A tyrosine in a loop of the target, the aspartate carbamoyltransferase regulatory chain of Neisseria meningitidis serogroup B, sits between the CDR1 and CDR2 loops of the starting nanobody. Nearby lies a hydrophobic patch bordered by charged residues. Nothing here has been measured: every structure and every effect on binding is a model's prediction.

Target sequence: METPKLSVEAIEKGTVIDHIPAGRGLTILRQFKLLHYGNAVTVGFNLPSKTQGSKDIIKIKGVCLDDKAADRLALFAPEAVVNTIDNFKVVQKRHLNLPDEIAEVFRCPNTNCAGHGEPVKSRFYVKKHNGQTRLKCHYCEKTYSRDSVAEA

Starting binder sequence: DVQLVESGGGLVQAGGSLRVSCAASGRTSSIDVMGWFRQAPGKEREFVAAITVLWYFSYYADSVKGRFTISRDSAKNTVYLQMNSLKPEDTAVYYCAAILKGASPPHNPASSYNYWGQGTQVTVSS

The two are predicted to dock like this:
């Protein structure tokens, strides 16, 4: 009788990003450059999920997230759950929440704004409106949908 | 160009803690990753820890897991390495290093880092 193997190998220390909406896992890998640093990364796409129907999962050896990283991740996968692994055990489980504001990550789409072309650090206020994430630029005070704002 | 200046090194007893800092100046908007390496006498320089500047994801060598924490203060363009539970084998010169945007480091090897500081000595006595 063969012992079942886990679909994702256990890690001694690192991060498991679970409950990623199906289809968003590849976007997170690219945007956060998770494949650039030589750490082992395991990804599951379209896995069964009791709460979402299907999900993606990312497991990264040797990576840790602090609150600033979690805020940034929440902008891409607010439903995700971040598990911190130490000594092969989950030592922290963090449900993500949209931050009230975010700096540095986005570029203001207004070409006349200091936050577009100036060497200033971007700053956006984050709000939910009719189930949609909206970003209000600190400098020009215009509000944009999350999807219309490019990363810096 | 980018300049990196380390500070905070010193002598500490085994089991103690020390925090080293690396301040970046110049074209800091071009930096993608900041990290720490160390080199003991007669040994090759080894990776310690790194943090992504925009995304704050941190990476650690297995030898420092659970003892060292890297963090970043964006307002000061400064990266910190908090070193706890220090051991005599942590004695080394600690170098700050940076990877520029657009680089593709295959692993956290020293050859992937574009800029280096002068180093700060950390000595852990038994």
């Amino acid at each position: 009788m063969e012992t079942p193997k886990l679909s994702v190998e256990a890690i001694e220390k690192g991060t498991v990003i679970d409950h990623i909406p199906a289809g968003r896992g590849l976007t997170i890998l690219r945007q956060f450059k998770l494949l650039h640093y030589g750490n082992a990364v395991t990804v599951g796409f379209n896995l069964p999920s009791k709460t979402q129907g299907s999900k993606d999962i990312i497991k990264i050896k040797g990576v840790c997230l602090d609150d600033k990283a979690a805020d940034r991740l929440a902008l891409f996968a607010p439903e995700a759950v971040v598990n911190t692994i130490d000594n092969f055990k989950v030592v922290q489980k963090r449900h993500l929440n949209l931050p009230d504001e975010i700096a540095e990550v986005f570029r203001c789409p207004n070409t006349n704004c200091a936050g577009h072309g100036e060497p200033v650090k971007s700053r956006f206020y984050v709000k939910k409106h009719n189930g949609q994430t909206r970003l209000k630029c600190h400098y020009c005070e215009k509000t944009y949908s999350r999807d219309s704002v490019a990363e810096a | 160009d980018v300049q990196l200046v380390e500070s905070g090194g010193g002598l500490v007893q085994a089991g103690g803690s020390l925090r080293v800092s690396c301040a970046a100046s110049g074209r800091t908007s071009s930096i993608d990753v900041m990290g720490w390496f160390r080199q003991a006498p007669g040994k090759e320089r080894e990776f310690v820890a790194a943090i992504t500047v925009l995304w704050y994801f941190s990476y650690y060598a297995d030898s420092v897991k659970g003892r060292f924490t890297i963090s970043r203060d964006s307002a000061k363009n400064t990266v910190y390495l908090q070193m706890n539970s220090l051991k005599p084998e942590d004695t080394a010169v600690y170098y700050c290093a940076a990877i520029l945007k657009g680089a593709s480091p295959p692993h956290n090897p020293a050859s992937s880092y574009n800029y280096w500081g002068q180093g700060t000595q950390v000595t852990v006595s038994s």

Residues are numbered sequentially along each chain, not by an antibody scheme. All swaps are in the binder.

## Tyrosine to phenylalanine

What happens when p.Tyr56Phe removes a hydroxyl from CDR2?

The swap is computed to be unfavorable. Tyrosine rests against the target's helical residues Lys68, Ala69 and Arg72, while phenylalanine loses Ala69. The hydroxyl may suit this charged surface, and Tyr56 stays.

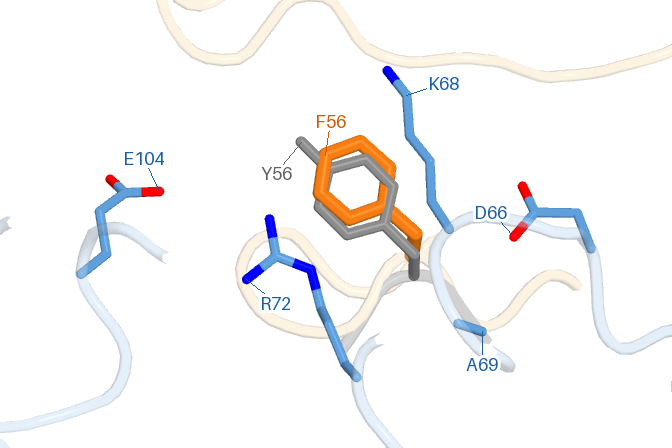
The p.Tyr56Phe swap, old side chain gray and new orange, with target Asp66, Lys68, Ala69, Arg72 and Glu104 in blue. The close-ups each come from a single predicted structure, whose polar contacts are dashed; the discussion ignores those that don't recur across predictions.

## Serine to threonine in CDR2

How does p.Ser58Thr fare?

It comes out behind in the prediction and is dropped. Binder Ser58 hydrogen-bonds to the backbone of target Cys64 through both its backbone and its side chain. The threonine design cannot be placed reliably, so crowding by the added methyl is only a possible explanation.

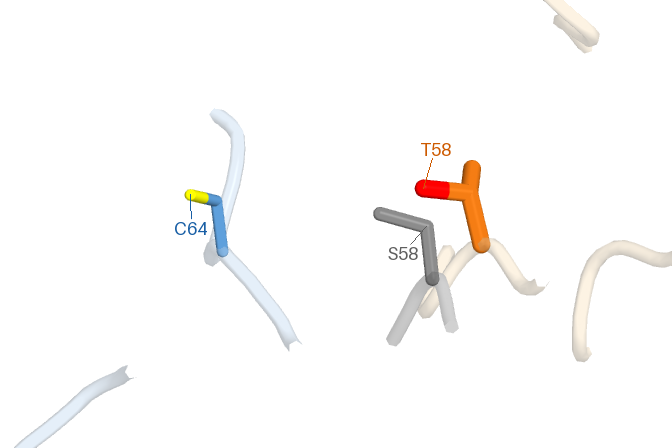
The p.Ser58Thr swap beside target Cys64.

## Two CDR3 prolines

What follows from p.Pro105Val/p.Pro109Ser?

The pair is favored by the calculation and becomes the best design so far. Binder Val105 only grazes target His36, where proline packed, and position 109 has no lasting contact either way. Binder His107 gains packing and a backbone hydrogen bond with His36, while binder Val33 loses target Tyr37. Removing prolines may let the loop settle differently, but neither swap can be credited alone.

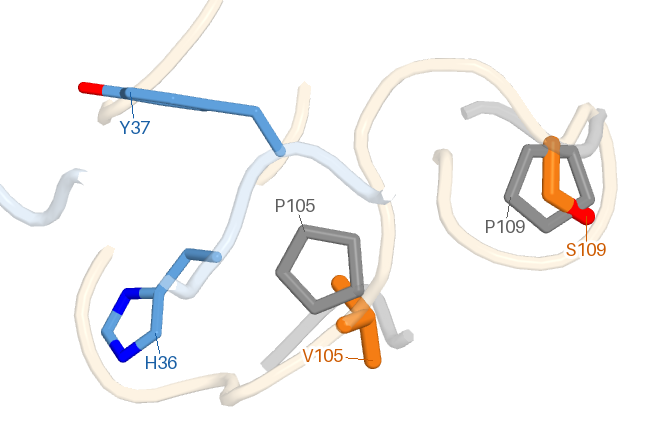
The p.Pro105Val/p.Pro109Ser swaps with target His36 and Tyr37.

## Aspartate at 59

What does p.Tyr59Asp do in CDR2?

It is strongly disfavored by the calculation, so Tyr59 stays. The ring lies against target Tyr37 and Val63, whereas the aspartate design has no dependable modelled arrangement. A short, charged side chain probably substitutes poorly for that nonpolar contact.

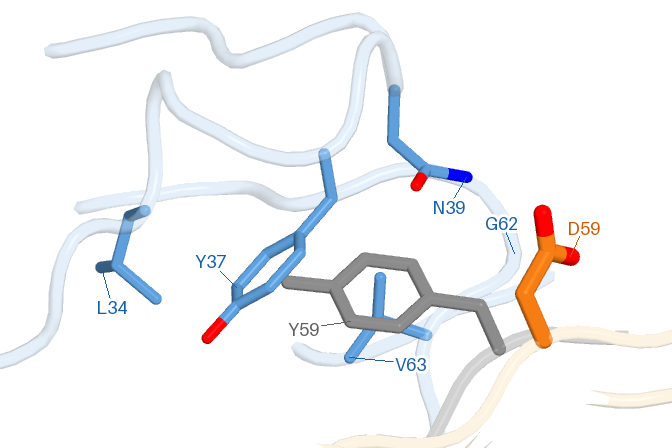
The p.Tyr59Asp swap among target Leu34, Tyr37, Asn39, Gly62 and Val63.

## Proline and leucine

How does p.Ser58Pro/p.Val105Leu, spanning CDR2 and CDR3, compare?

This design comes out far behind in the prediction and is discarded. Binder Ser58 bonds to target Cys64 and binder Val105 skims target His36, but their replacements cannot be located with confidence. Proline lacks both serine's hydroxyl and its backbone NH, making it a plausible cause, though leucine's effect is not separated.

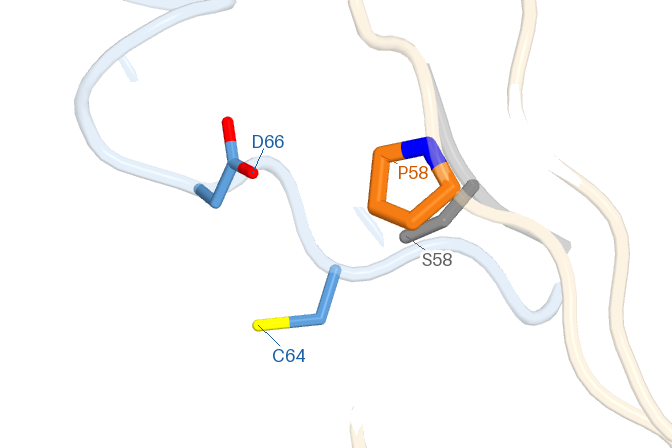
The p.Ser58Pro swap with target Cys64 and Asp66.

## Threonine at 104

What does p.Ser104Thr change in CDR3?

The prediction is about level, and serine is retained. Both side chains lean on target His36, so the extra methyl appears to add little.

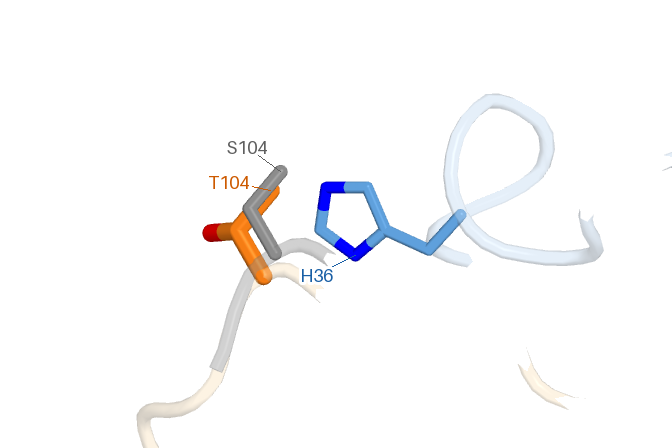
The p.Ser104Thr swap beside target His36.

## Glutamate at 57

Where does p.Phe57Glu, in CDR2, leave the design?

It is computed to be highly unfavorable and is rejected. Binder Phe57 nestles among target Phe32, Leu34, Val63, Leu65 and Ala69. No trustworthy placement emerges with glutamate, probably because burying a charge in this hydrophobic patch strips away its water without offering a partner.

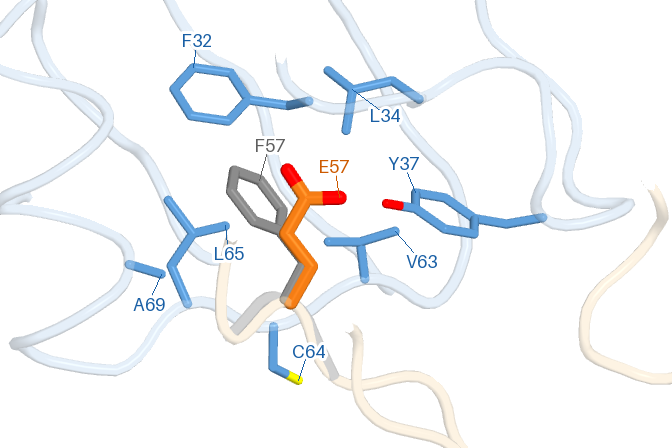
The p.Phe57Glu variant laid onto the earlier design's pose, with target residues including Phe32, Leu34, Val63, Leu65 and Ala69.

## Proline at 104

What if p.Ser104Pro puts a proline into CDR3?

The swap comes out ahead in the prediction and joins the best design so far. Proline keeps serine's contact with target His36. Target Tyr37 gains a hydrogen bond from binder Asp32 and packing from binder Val33 and Ile99. In exchange, binder Tyr59 leaves Tyr37, and binder His107 loses its packing and backbone bond with His36. Proline's restricted backbone may shape the loop to enclose Tyr37 better.

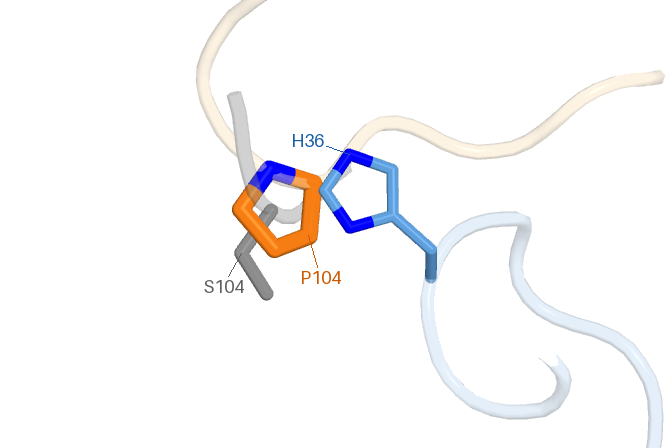
The p.Ser104Pro swap beside target His36.

## Asparagine in CDR1

What is the effect of p.Ser29Asn?

The calculation finds little difference, so Ser29 stays. Neither residue holds a steady target contact in this comparison. Binder framework residue Lys65 loses contact with target Lys13, at no evident cost.

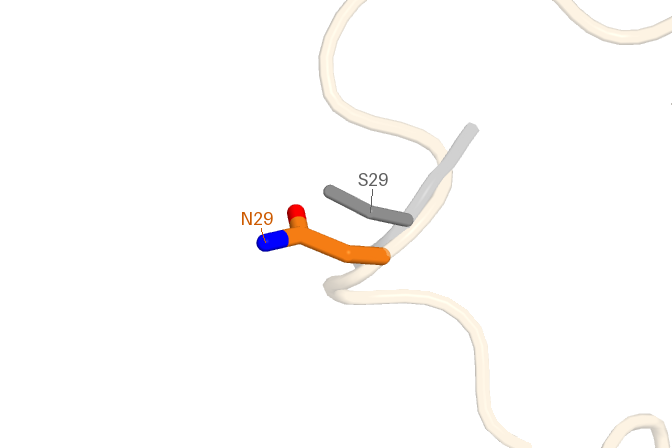
The p.Ser29Asn swap, with no target residue near enough to draw.

## Aspartate at 103

How does p.Ala103Asp, adding a charge to CDR3, turn out?

It is computed to be roughly neutral and is not kept. Alanine and aspartate both merely brush target His36, so the charge probably remains in water.

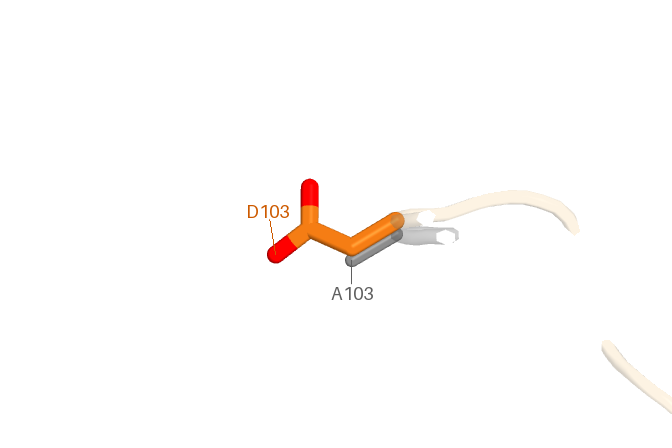
The p.Ala103Asp swap, with no target residue within drawing range.

## Arginine at 56

What comes of p.Tyr56Arg in CDR2?

The design roughly ties in the prediction, and tyrosine stays. Arginine preserves the packing against target Lys68, Ala69 and Arg72 and adds a salt bridge to target Asp66. Repulsion from that same lysine and arginine may cancel the gain. Elsewhere, binder Leu54 shifts from target Glu104 to Glu151, and binder Ile99 leaves target Tyr37.

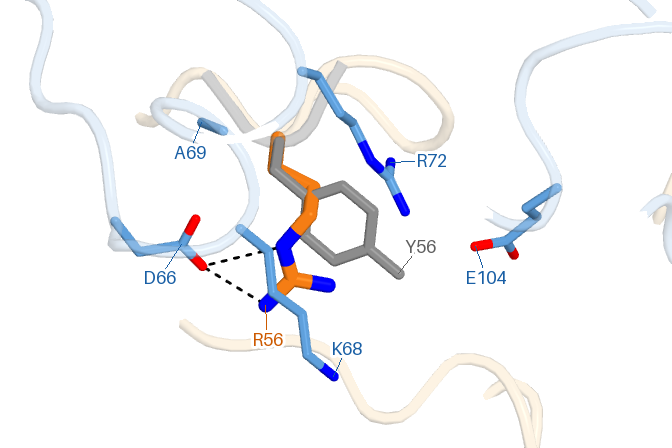
The p.Tyr56Arg swap with target Asp66, Lys68, Ala69, Arg72 and Glu104.

## Glutamate at 56

And what of the opposite charge, p.Tyr56Glu?

It is disfavored by the calculation and set aside. Glutamate scarcely reaches target Lys68, Ala69 and Arg72, against which tyrosine packs. Binder Ser74 also loses its hydrogen bond to target Lys121, and binder Tyr59 replaces Ile99 against target Tyr37. Taken together, the variants suggest that position 56 needs reach and a polar tip more than a complementary charge.

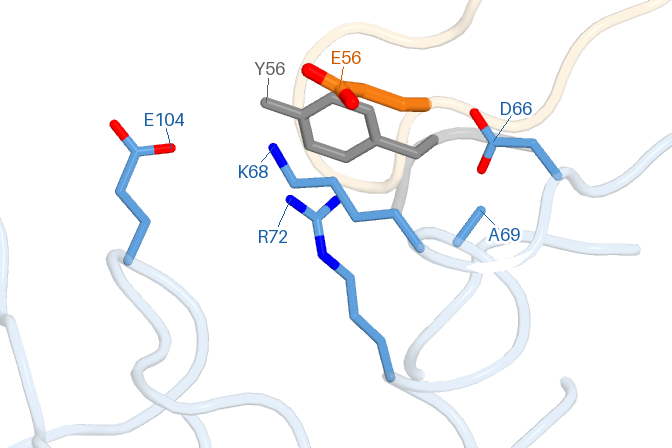
The p.Tyr56Glu swap with target Asp66, Lys68, Ala69, Arg72 and Glu104.

## Asparagine at 104

How does CDR3 respond to p.Pro104Asn?

The design comes out behind in the prediction, so proline remains. Packing against target His36 fades to a light touch. Binder His107 regains His36, but binder Asp32 loses its hydrogen bond to target Tyr37, and binder Val33 and Ile99 lose their packing there. This largely reverses the changes seen with proline, supporting a role for it in loop shape.

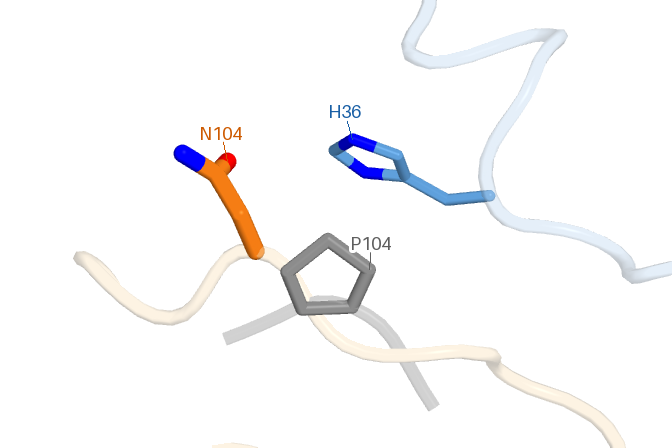
The p.Pro104Asn swap beside target His36.

## Asparagine at 102

What happens when p.Gly102Asn adds a side chain in CDR3?

The prediction hardly moves, and glycine stays. Its backbone hydrogen bond to target His36 gives way to a glancing contact, and binder Val105 leaves target Tyr37. A new hydrogen bond from binder Tyr56 to target Glu104 may compensate.

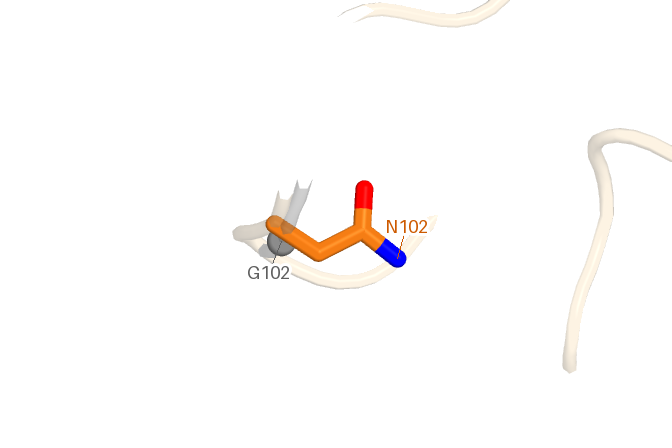
The p.Gly102Asn swap, with no target residue close enough to show.

## Isoleucine at 52

How does p.Thr52Ile fare in CDR2?

It is computed to be favorable and is carried into the best design so far. Both residues sit against target Tyr37, and binder Asp32 now also packs against target Lys33. Isoleucine keeps threonine's branched shape but replaces the hydroxyl with a larger hydrocarbon group, which probably suits the aromatic ring better.

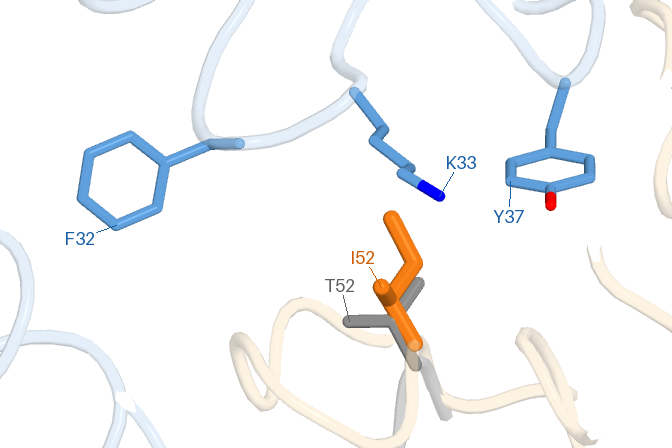
The p.Thr52Ile swap with target Phe32, Lys33 and Tyr37.

## Two charges in CDR3

What results from p.Ile99Lys/p.Val105Glu?

The pair is heavily disfavored by the calculation and is dropped. Both original residues touch target Tyr37, and binder Val105 shares a backbone hydrogen bond with target His36. Lysine finds no stable contact, and glutamate only skims His36. Binder Asp32 and Val33 also lose Tyr37, although binder Tyr59, Pro106 and His107 gain contacts along the same target loop. The charges may disrupt the nonpolar cluster around Tyr37, but their separate effects are unknown.

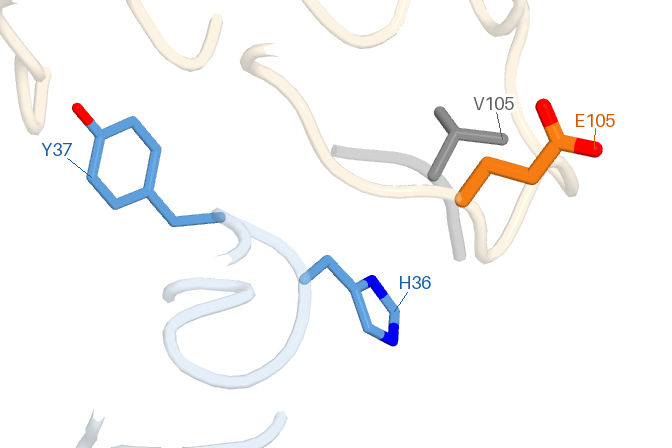
The p.Val105Glu swap with target His36 and Tyr37.

## Alanine at 105

What does trimming a CDR3 side chain with p.Val105Ala do?

The design comes out about even in the prediction, and valine is retained. Alanine keeps the backbone bond to target His36, but binder positions 105 and 99 lose target Tyr37. Binder Asp32 also loses its packing and salt bridge with target Lys33. New hydrogen bonds from binder Ser74 to target Glu104 and Lys121 may offset these losses.

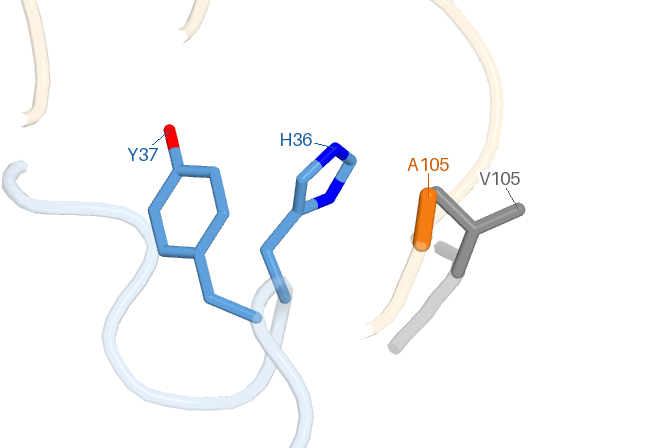
The p.Val105Ala swap with target His36 and Tyr37.

## Glutamate in CDR1

How does the longer acid of p.Asp32Glu compare?

The calculation shows no clear preference, so aspartate stays. Both acids pack against target Lys33 and Tyr37, forming a salt bridge with the first and a hydrogen bond with the second. Either length seems to fit.

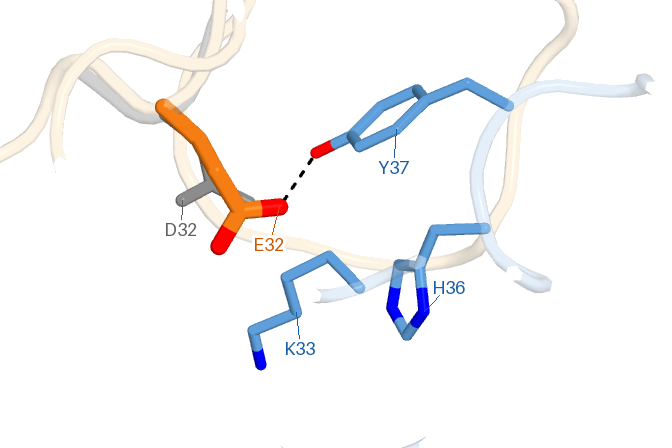
The p.Asp32Glu swap with target Lys33, His36 and Tyr37.

## The resulting design

Which design is best overall?

The one carrying p.Thr52Ile/p.Ser104Pro/p.Pro105Val/p.Pro109Ser comes out far ahead of the start in the prediction, and its interface is modelled with confidence.

Final binder sequence: DVQLVESGGGLVQAGGSLRVSCAASGRTSSIDVMGWFRQAPGKEREFVAAIIVLWYFSYYADSVKGRFTISRDSAKNTVYLQMNSLKPEDTAVYYCAAILKGAPVPHNSASSYNYWGQGTQVTVSS

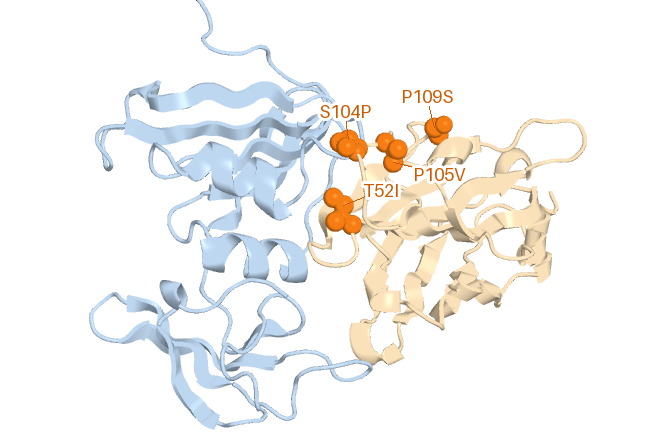
The whole final complex, target pale blue and binder pale orange, with side chains that differ from the start as orange spheres.

What does this target want from a binder?

In CDR2, the predictions favor phenylalanine at 57 in the target's hydrophobic patch, serine at 58 bonded to the backbone of target Cys64, and tyrosine at 59 against target Val63. Position 56 suits a long side chain with a polar tip, either tyrosine or arginine. Binder Leu54 and Trp55 also sit in the interface, though no swap tests them.

Around target His36 and Tyr37, the predictions favor a binder with isoleucine at 52 and proline at 104. Either acid serves at 32, and valine or alanine at 105. The swaps tried at 29, 102 and 103 matter little.

The calculations argue most strongly against acids at binder positions 57 and 59, proline at 58 combined with leucine at 105, and lysine at 99 combined with glutamate at 105. They also disfavor threonine at 58, phenylalanine or glutamate at 56, and asparagine in place of Pro104. Overall, they favor preserving the backbone pairing, surrounding target Tyr37 with mostly nonpolar side chains, and keeping charges out of the hydrophobic contacts.